# Editing a minibinder against a PIN-family protein

The target is a putative toxin-antitoxin system toxin component (PIN family) from Candidatus Beckwithbacteria, possibly one domain of it: MTKRLPRLVLDTNVYISAFLFGGNADKCLDLAREGEINLIISSEILLELAEKLSGKFFWTEKDIVKVIRRIGDLATMVQPKQKLECALAGKADYLVTGDKKHLLVLKSFQGIKIINPAELLAISS

The starting design is a 64-residue minibinder: DDEDFFDVLRRNRRRARRLFRAIKAAGDPELVRAFVEIYGPVLAVDPDGRPLLEAFERFLRENQ

Co-folded model of the target and the binder:
């Protein structure tokens, strides 16, 4: 019954893609809602997410608070400053990102696999 | 609780779609460039967003 679930860190653009467009990014969040994966997050990622939603995407504070609360309820909180440090601190199996230039090209880092949402869904199916 | 979350998503997705249509209708390369700079990294994550991003990038190439 309770096997160790995959532990994932999502970069902030994956969250925002899920929130604004749905698609594969939203399906990754569905896996967390359904108990198929353990979502790992840090206060730094939450803060960055809130700042982007407010400053770049002009979401209302009311809407930002609602989504930040929900993500906090879904995820296991750890105490690092950046996405790779969060993945290491949270003993993540995967870092899920859209960053082809800096992160996806690494393929892996210290035992953490770096993949995009479509790749995660292919593994989880 | 989840209903509030999904209501927030639906509202902001509708707002984003309206913005995309307005940017496309305006046909202003400076507005499209600003849009691609802000939304590009987010659109690039998602297969549903990729055709839109490619269309704007093509527009910029054609209207330098």

The binder's first helix lies across target Phe19, Trp59, Asp63, Val67 and Arg70. Its second helix meets target Ile16, Ser17, Phe21 and Phe57. Every structure and binding effect here comes from computation, not experiment. Each step edits the best design so far, called the baseline.

## Step 1: V8F

Binder Val8, in the first helix, packs against target Trp59, Asp63, Lys66 and Val67. What does an aromatic ring do here?

Computed binding goes down sharply, and no reliable bound structure emerges. Phenylalanine is probably too bulky for the space.

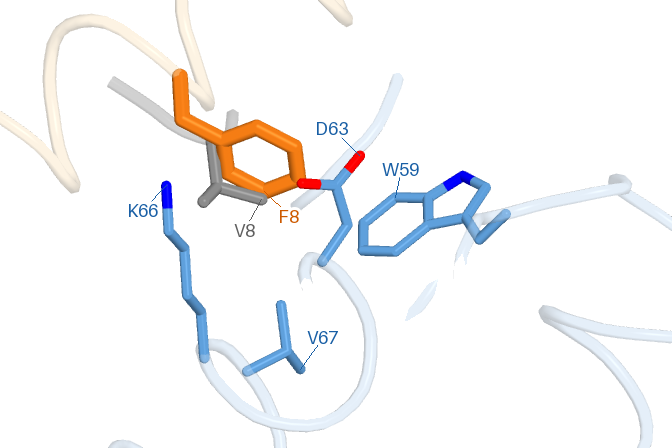
V8F beside target Trp59, Asp63, Lys66 and Val67, with the old side chain gray, the new one orange and target residues blue. Dashes in these pictures mark polar contacts in a single prediction; the text goes by what most predictions agree on, which may be fewer bonds.

## Step 2: V42L

Binder Val42, in the second helix, rests on target Ile16, Ser17, Phe21 and Phe57, and its backbone hydrogen-bonds to Ser17. How does leucine compare?

It comes out far behind in the prediction, with the binder's placement uncertain. Both residues are hydrophobic, so shape is the likely problem.

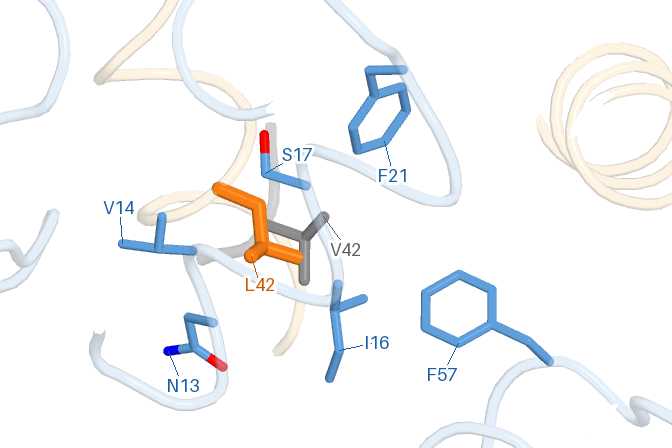
V42L with target Ile16, Ser17, Phe21 and Phe57.

## Step 3: R15I

Binder Arg15 hydrogen-bonds from the first helix to the backbone of target Phe57 and Phe58. What follows from swapping in isoleucine?

Computed binding is about unchanged. Ile15 makes no lasting target contact, which suggests those bonds contribute little.

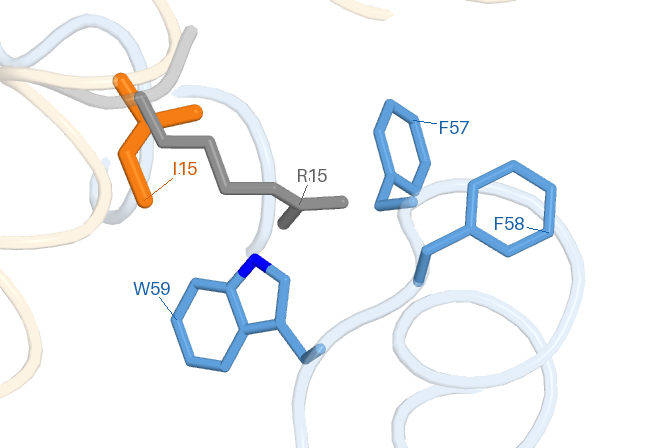
R15I with target Phe57, Phe58 and Trp59.

## Step 4: D46L

Binder Asp46, in a loop, only grazes target Ser17 and the stretch from Gly22 to Ala25. What happens when it becomes leucine?

The edit is computed to be strongly unfavorable, leaving no dependable binding position. Such light contacts hardly explain this, though aspartate may help shape the loop.

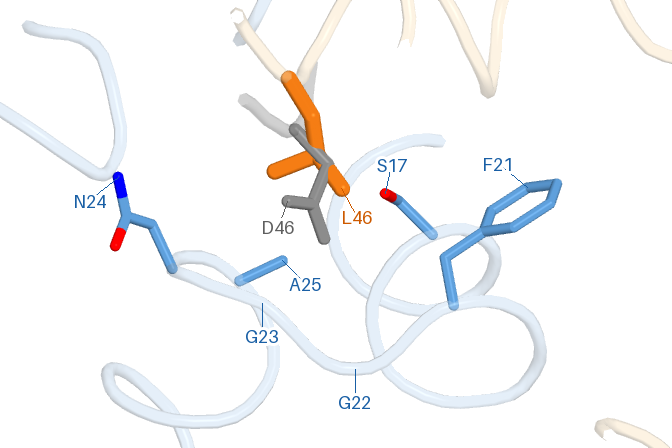
D46L with target Ser17 and Phe21 through Ala25.

## Step 5: D48N

Binder Asp48, in the third helix, has no consistent target contact. Does its charge matter?

The prediction is essentially level. Asn48 also stays clear of the target. Binder Tyr39 loses its packing on target Leu20 and Phe21, and binder Arg15 its bond to Phe57, at no evident cost.

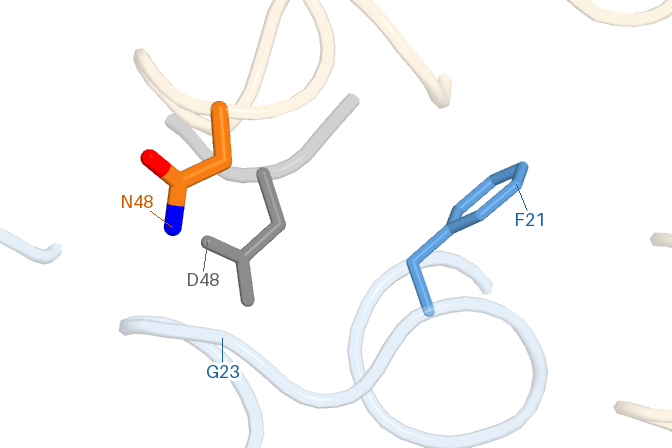
D48N with target Phe21 and Gly23.

## Step 6: V8D

Binder Val8 still sits among target Trp59, Asp63, Lys66 and Val67. How does a small, charged aspartate fare?

Computed binding goes down steeply, and the complex cannot be modelled with confidence. Despite the nearby Lys66, a partly buried carboxylate beside target Asp63 probably costs too much.

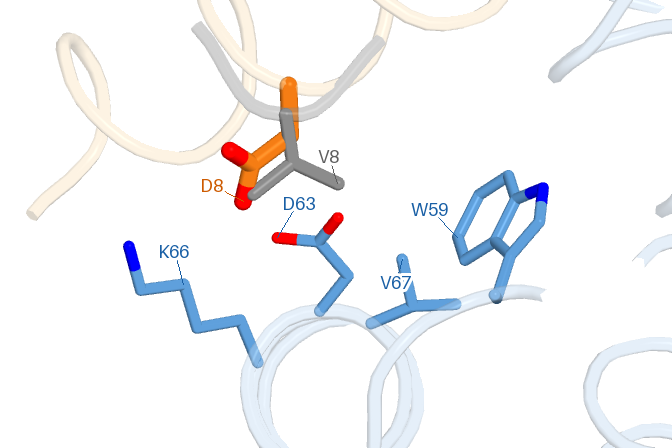
V8D with target Trp59, Asp63, Lys66 and Val67.

## Step 7: F5Y

Binder Phe5, in the first helix, packs on target Phe19, Val67 and Arg70. What does adding a hydroxyl do?

The variant comes out ahead in the prediction and becomes the baseline. Tyr5 keeps the same partners, while binder Tyr39 leaves target Leu20. The hydroxyl may suit the polar edge near Arg70, but no new hydrogen bond accounts for the gain.

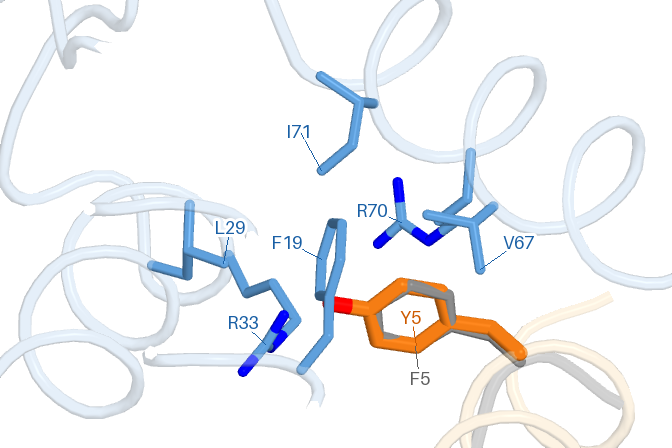
F5Y with target Phe19, Arg33, Val67 and Arg70.

## Step 8: N12Q

Binder Asn12, in the first helix, hydrogen-bonds to target Trp59 and Asp63 and packs against the tryptophan. What if its side chain is one carbon longer?

Computed binding goes up, and N12Q joins F5Y in the baseline. Gln12 makes the same contacts, perhaps with better geometry thanks to its reach.

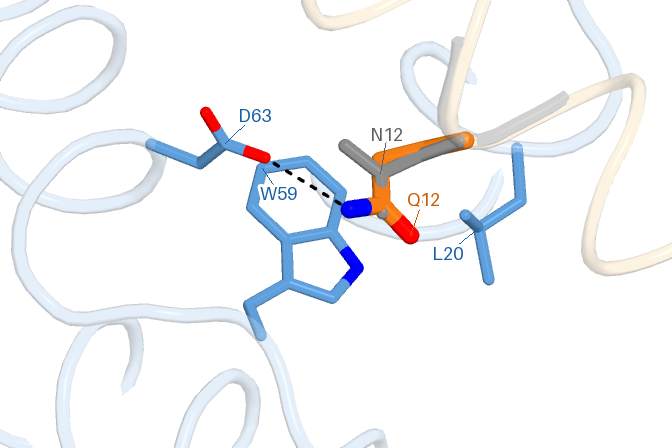
N12Q with target Leu20, Trp59 and Asp63.

## Step 9: D46L

In this baseline, binder Asp46 packs on target Asn24 and hydrogen-bonds to its side chain and backbone. How does leucine do in this setting?

It falls far behind in the prediction. Leu46 packs on target Phe21 instead, which apparently cannot make up for the lost polar anchor.

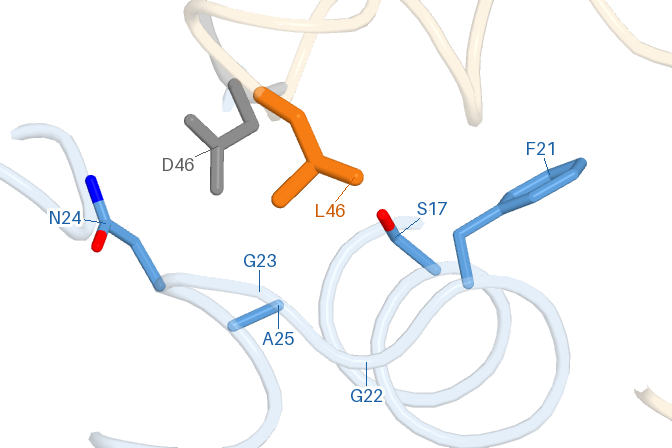
D46L with target Phe21, Gly23 and Asn24.

## Step 10: V8F

Binder Val8 keeps its partners, target Trp59, Asp63, Lys66 and Val67. What does phenylalanine do now that Tyr5 and Gln12 flank it?

The swap is computed to be highly unfavorable. Phe8 touches the same residues, but binder Asp4 loses target Lys66, Tyr5 loses Phe19, and Arg11 loses its salt bridge to Asp63. The ring seems to prop the helix away.

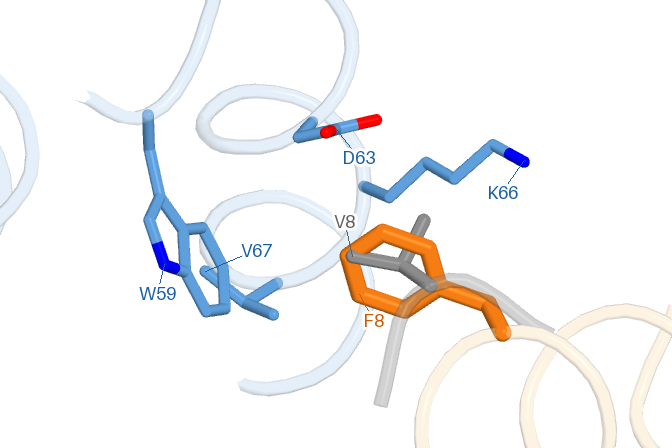
V8F with target Trp59, Asp63, Lys66 and Val67.

## Step 11: V8L

What about leucine in place of binder Val8, against the same target Trp59, Asp63, Lys66 and Val67?

Computed binding goes down, though less than with phenylalanine. Leu8 retains those partners, but binder Asp4 and Tyr5 again lose target Lys66 and Phe19. Even one extra carbon appears to crowd the site.

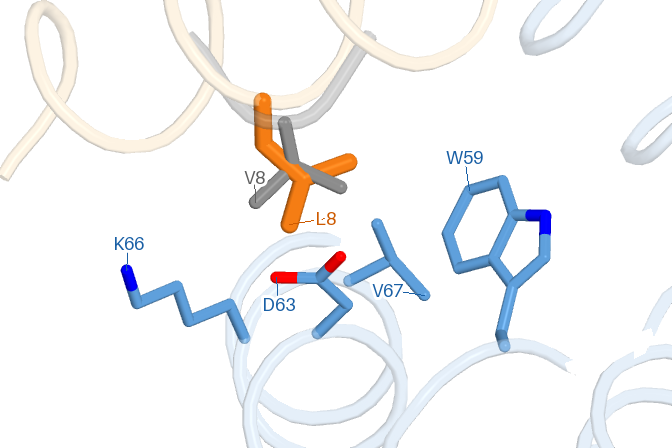
V8L with target Trp59, Asp63, Lys66 and Val67.

## Step 12: R11K

Binder Arg11, in the first helix, forms a salt bridge with target Asp63. How does lysine compare?

The two are about even in the prediction, so the baseline keeps arginine. Lys11 preserves the bridge, suggesting either positive group serves. Binder Asp46 drops its bond to the side chain of target Asn24 without apparent penalty.

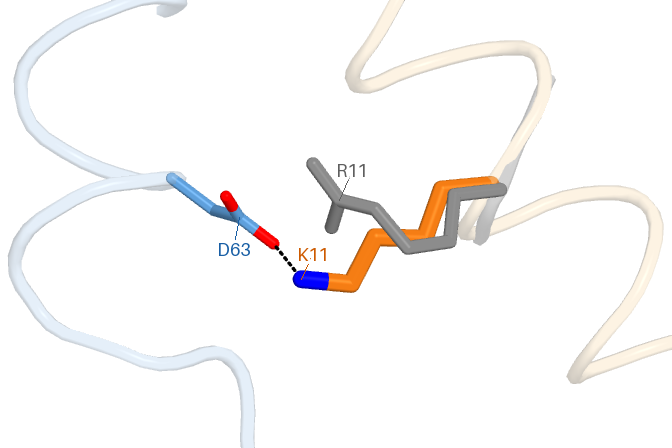
R11K with target Asp63.

## Step 13: V42D

Binder Val42 contacts target Ile16, Ser17, Phe21 and Phe57. What does a negative charge do there?

Computed binding goes down by a wide margin. Asp42 packs only on target Asn13 and Ile16, the backbone bond to Ser17 disappears, and binder Asp46 loses a bond to Asn24. This largely hydrophobic pocket probably cannot satisfy a carboxylate.

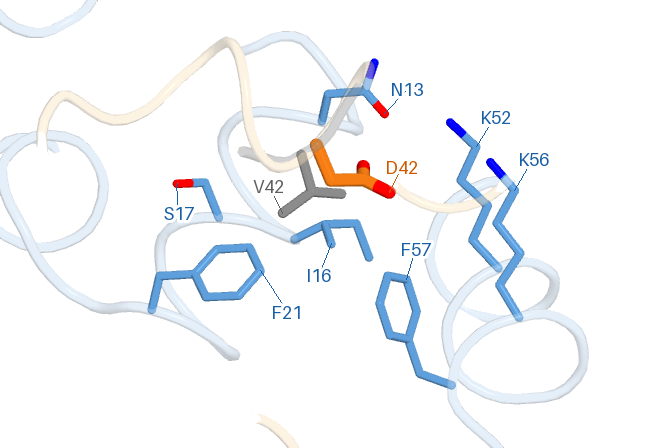
V42D with target Asn13, Ile16, Ser17, Phe21 and Phe57.

## Step 14: L43P

Binder Leu43, in the second helix, packs on target Phe21. What is the effect of proline?

The edit is computed to be very unfavorable and yields no trustworthy complex. Proline lacks a backbone NH, so it may distort the helix as well as remove leucine's packing.

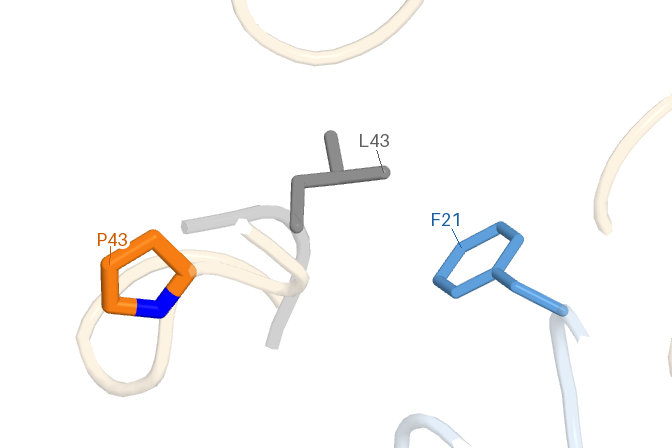
L43P laid onto the earlier design's pose, with target Phe21.

## Step 15: I38D

Binder Ile38, in the second helix, packs on target Lys56 and Phe57. How does aspartate fare here?

It comes out ahead in the prediction and is carried forward. Asp38 only brushes those residues, so packing does not explain the gain. Attraction to Lys56 is plausible, although no salt bridge appears.

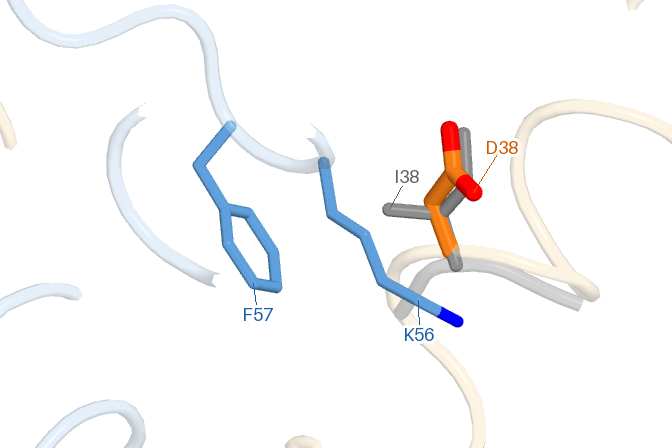
I38D with target Lys56 and Phe57.

## Step 16: L52S

Binder Leu52, in the third helix, makes no regular contact with the target. What happens with a small, polar serine?

Computed binding goes down heavily. Ser52 also stays off the target, yet the binder shifts. Its Phe20 loses target Phe21, and its Val42 loses Ile16 and Phe21. Binder Ala16 now meets target Leu20 and Phe21, and binder Leu19 meets Phe57. Leu52 probably supports the fold that positions the helices.

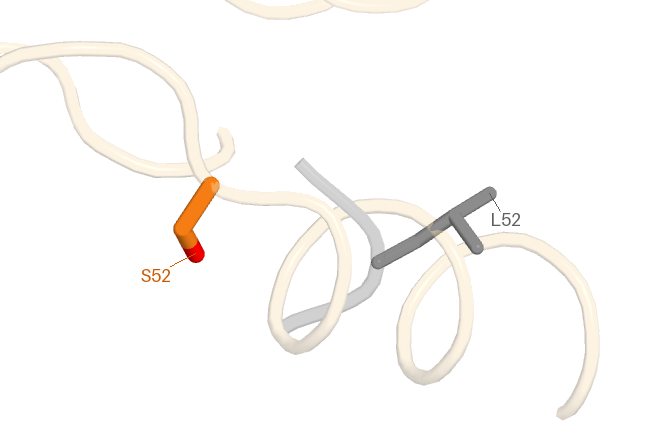
L52S, with the old binder laid onto the new pose and no target residue close enough to draw.

## Step 17: D48E

Binder Asp48 remains without a stable target partner. What does the longer glutamate do?

The variant comes out behind in the prediction. Glu48 skims target Gly23, binder Asp46 gains contacts with Gly23 and Ala25, and binder Arg11 approaches the like-charged target Lys66. That repulsion may contribute, but the cause is unclear.

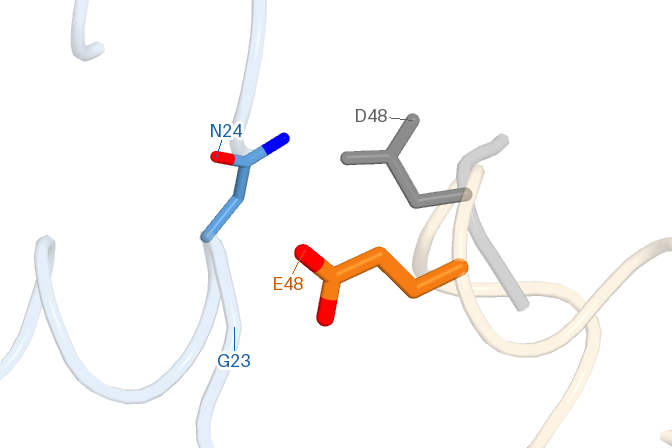
D48E with target Gly23 and Asn24.

## Step 18: A34E

Binder Ala34, in the second helix, has no persistent target contact. Does glutamate change anything?

Computed binding holds about steady, and the edit is not kept. Glu34 also finds no partner, probably pointing into solvent.

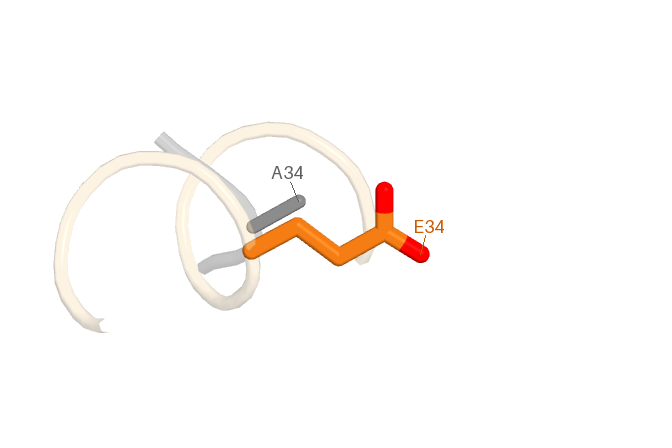
A34E, with no target residue close enough to draw.

## The resulting design

The best design carries F5Y + N12Q + I38D and comes out far ahead of the start in the prediction, with a confidently modelled interface.

Its sequence is: DDEDYFDVLRRQRRRARRLFRAIKAAGDPELVRAFVEDYGPVLAVDPDGRPLLEAFERFLRENQ

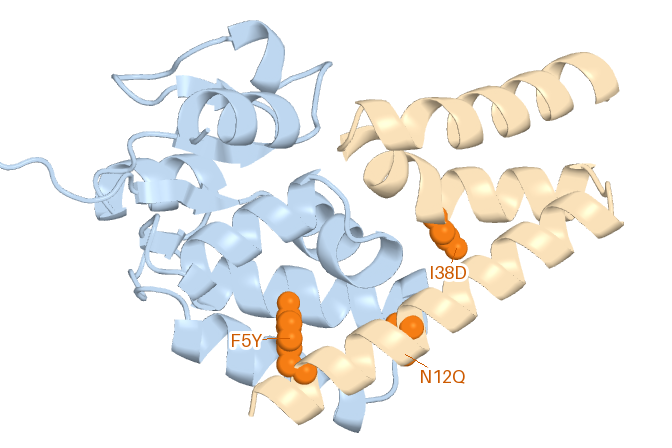
The whole final complex, with the target pale blue, the binder pale orange and side chains that differ from the start as orange spheres.

## What this target wants

The predictions favor valine at binder positions 8 and 42, the first against target Trp59 and Val67, the second against Ile16, Phe21 and Phe57. Every larger or charged replacement tried there lowers computed binding.

Around these anchors, they favor tyrosine at binder position 5 against target Phe19 and Arg70, glutamine at 12 bonding to Trp59 and Asp63, aspartate at 38 near Lys56, and aspartate at 46 beside Asn24. Arginine and lysine serve equally at 11, while 15 and 34 tolerate the edits tried. Binder Arg13 and Val45 also make extensive contacts but are untested.

The predictions argue against proline at binder position 43, leucine at 46, glutamate at 48 and serine at 52, where leucine seems to support the interface without touching the target.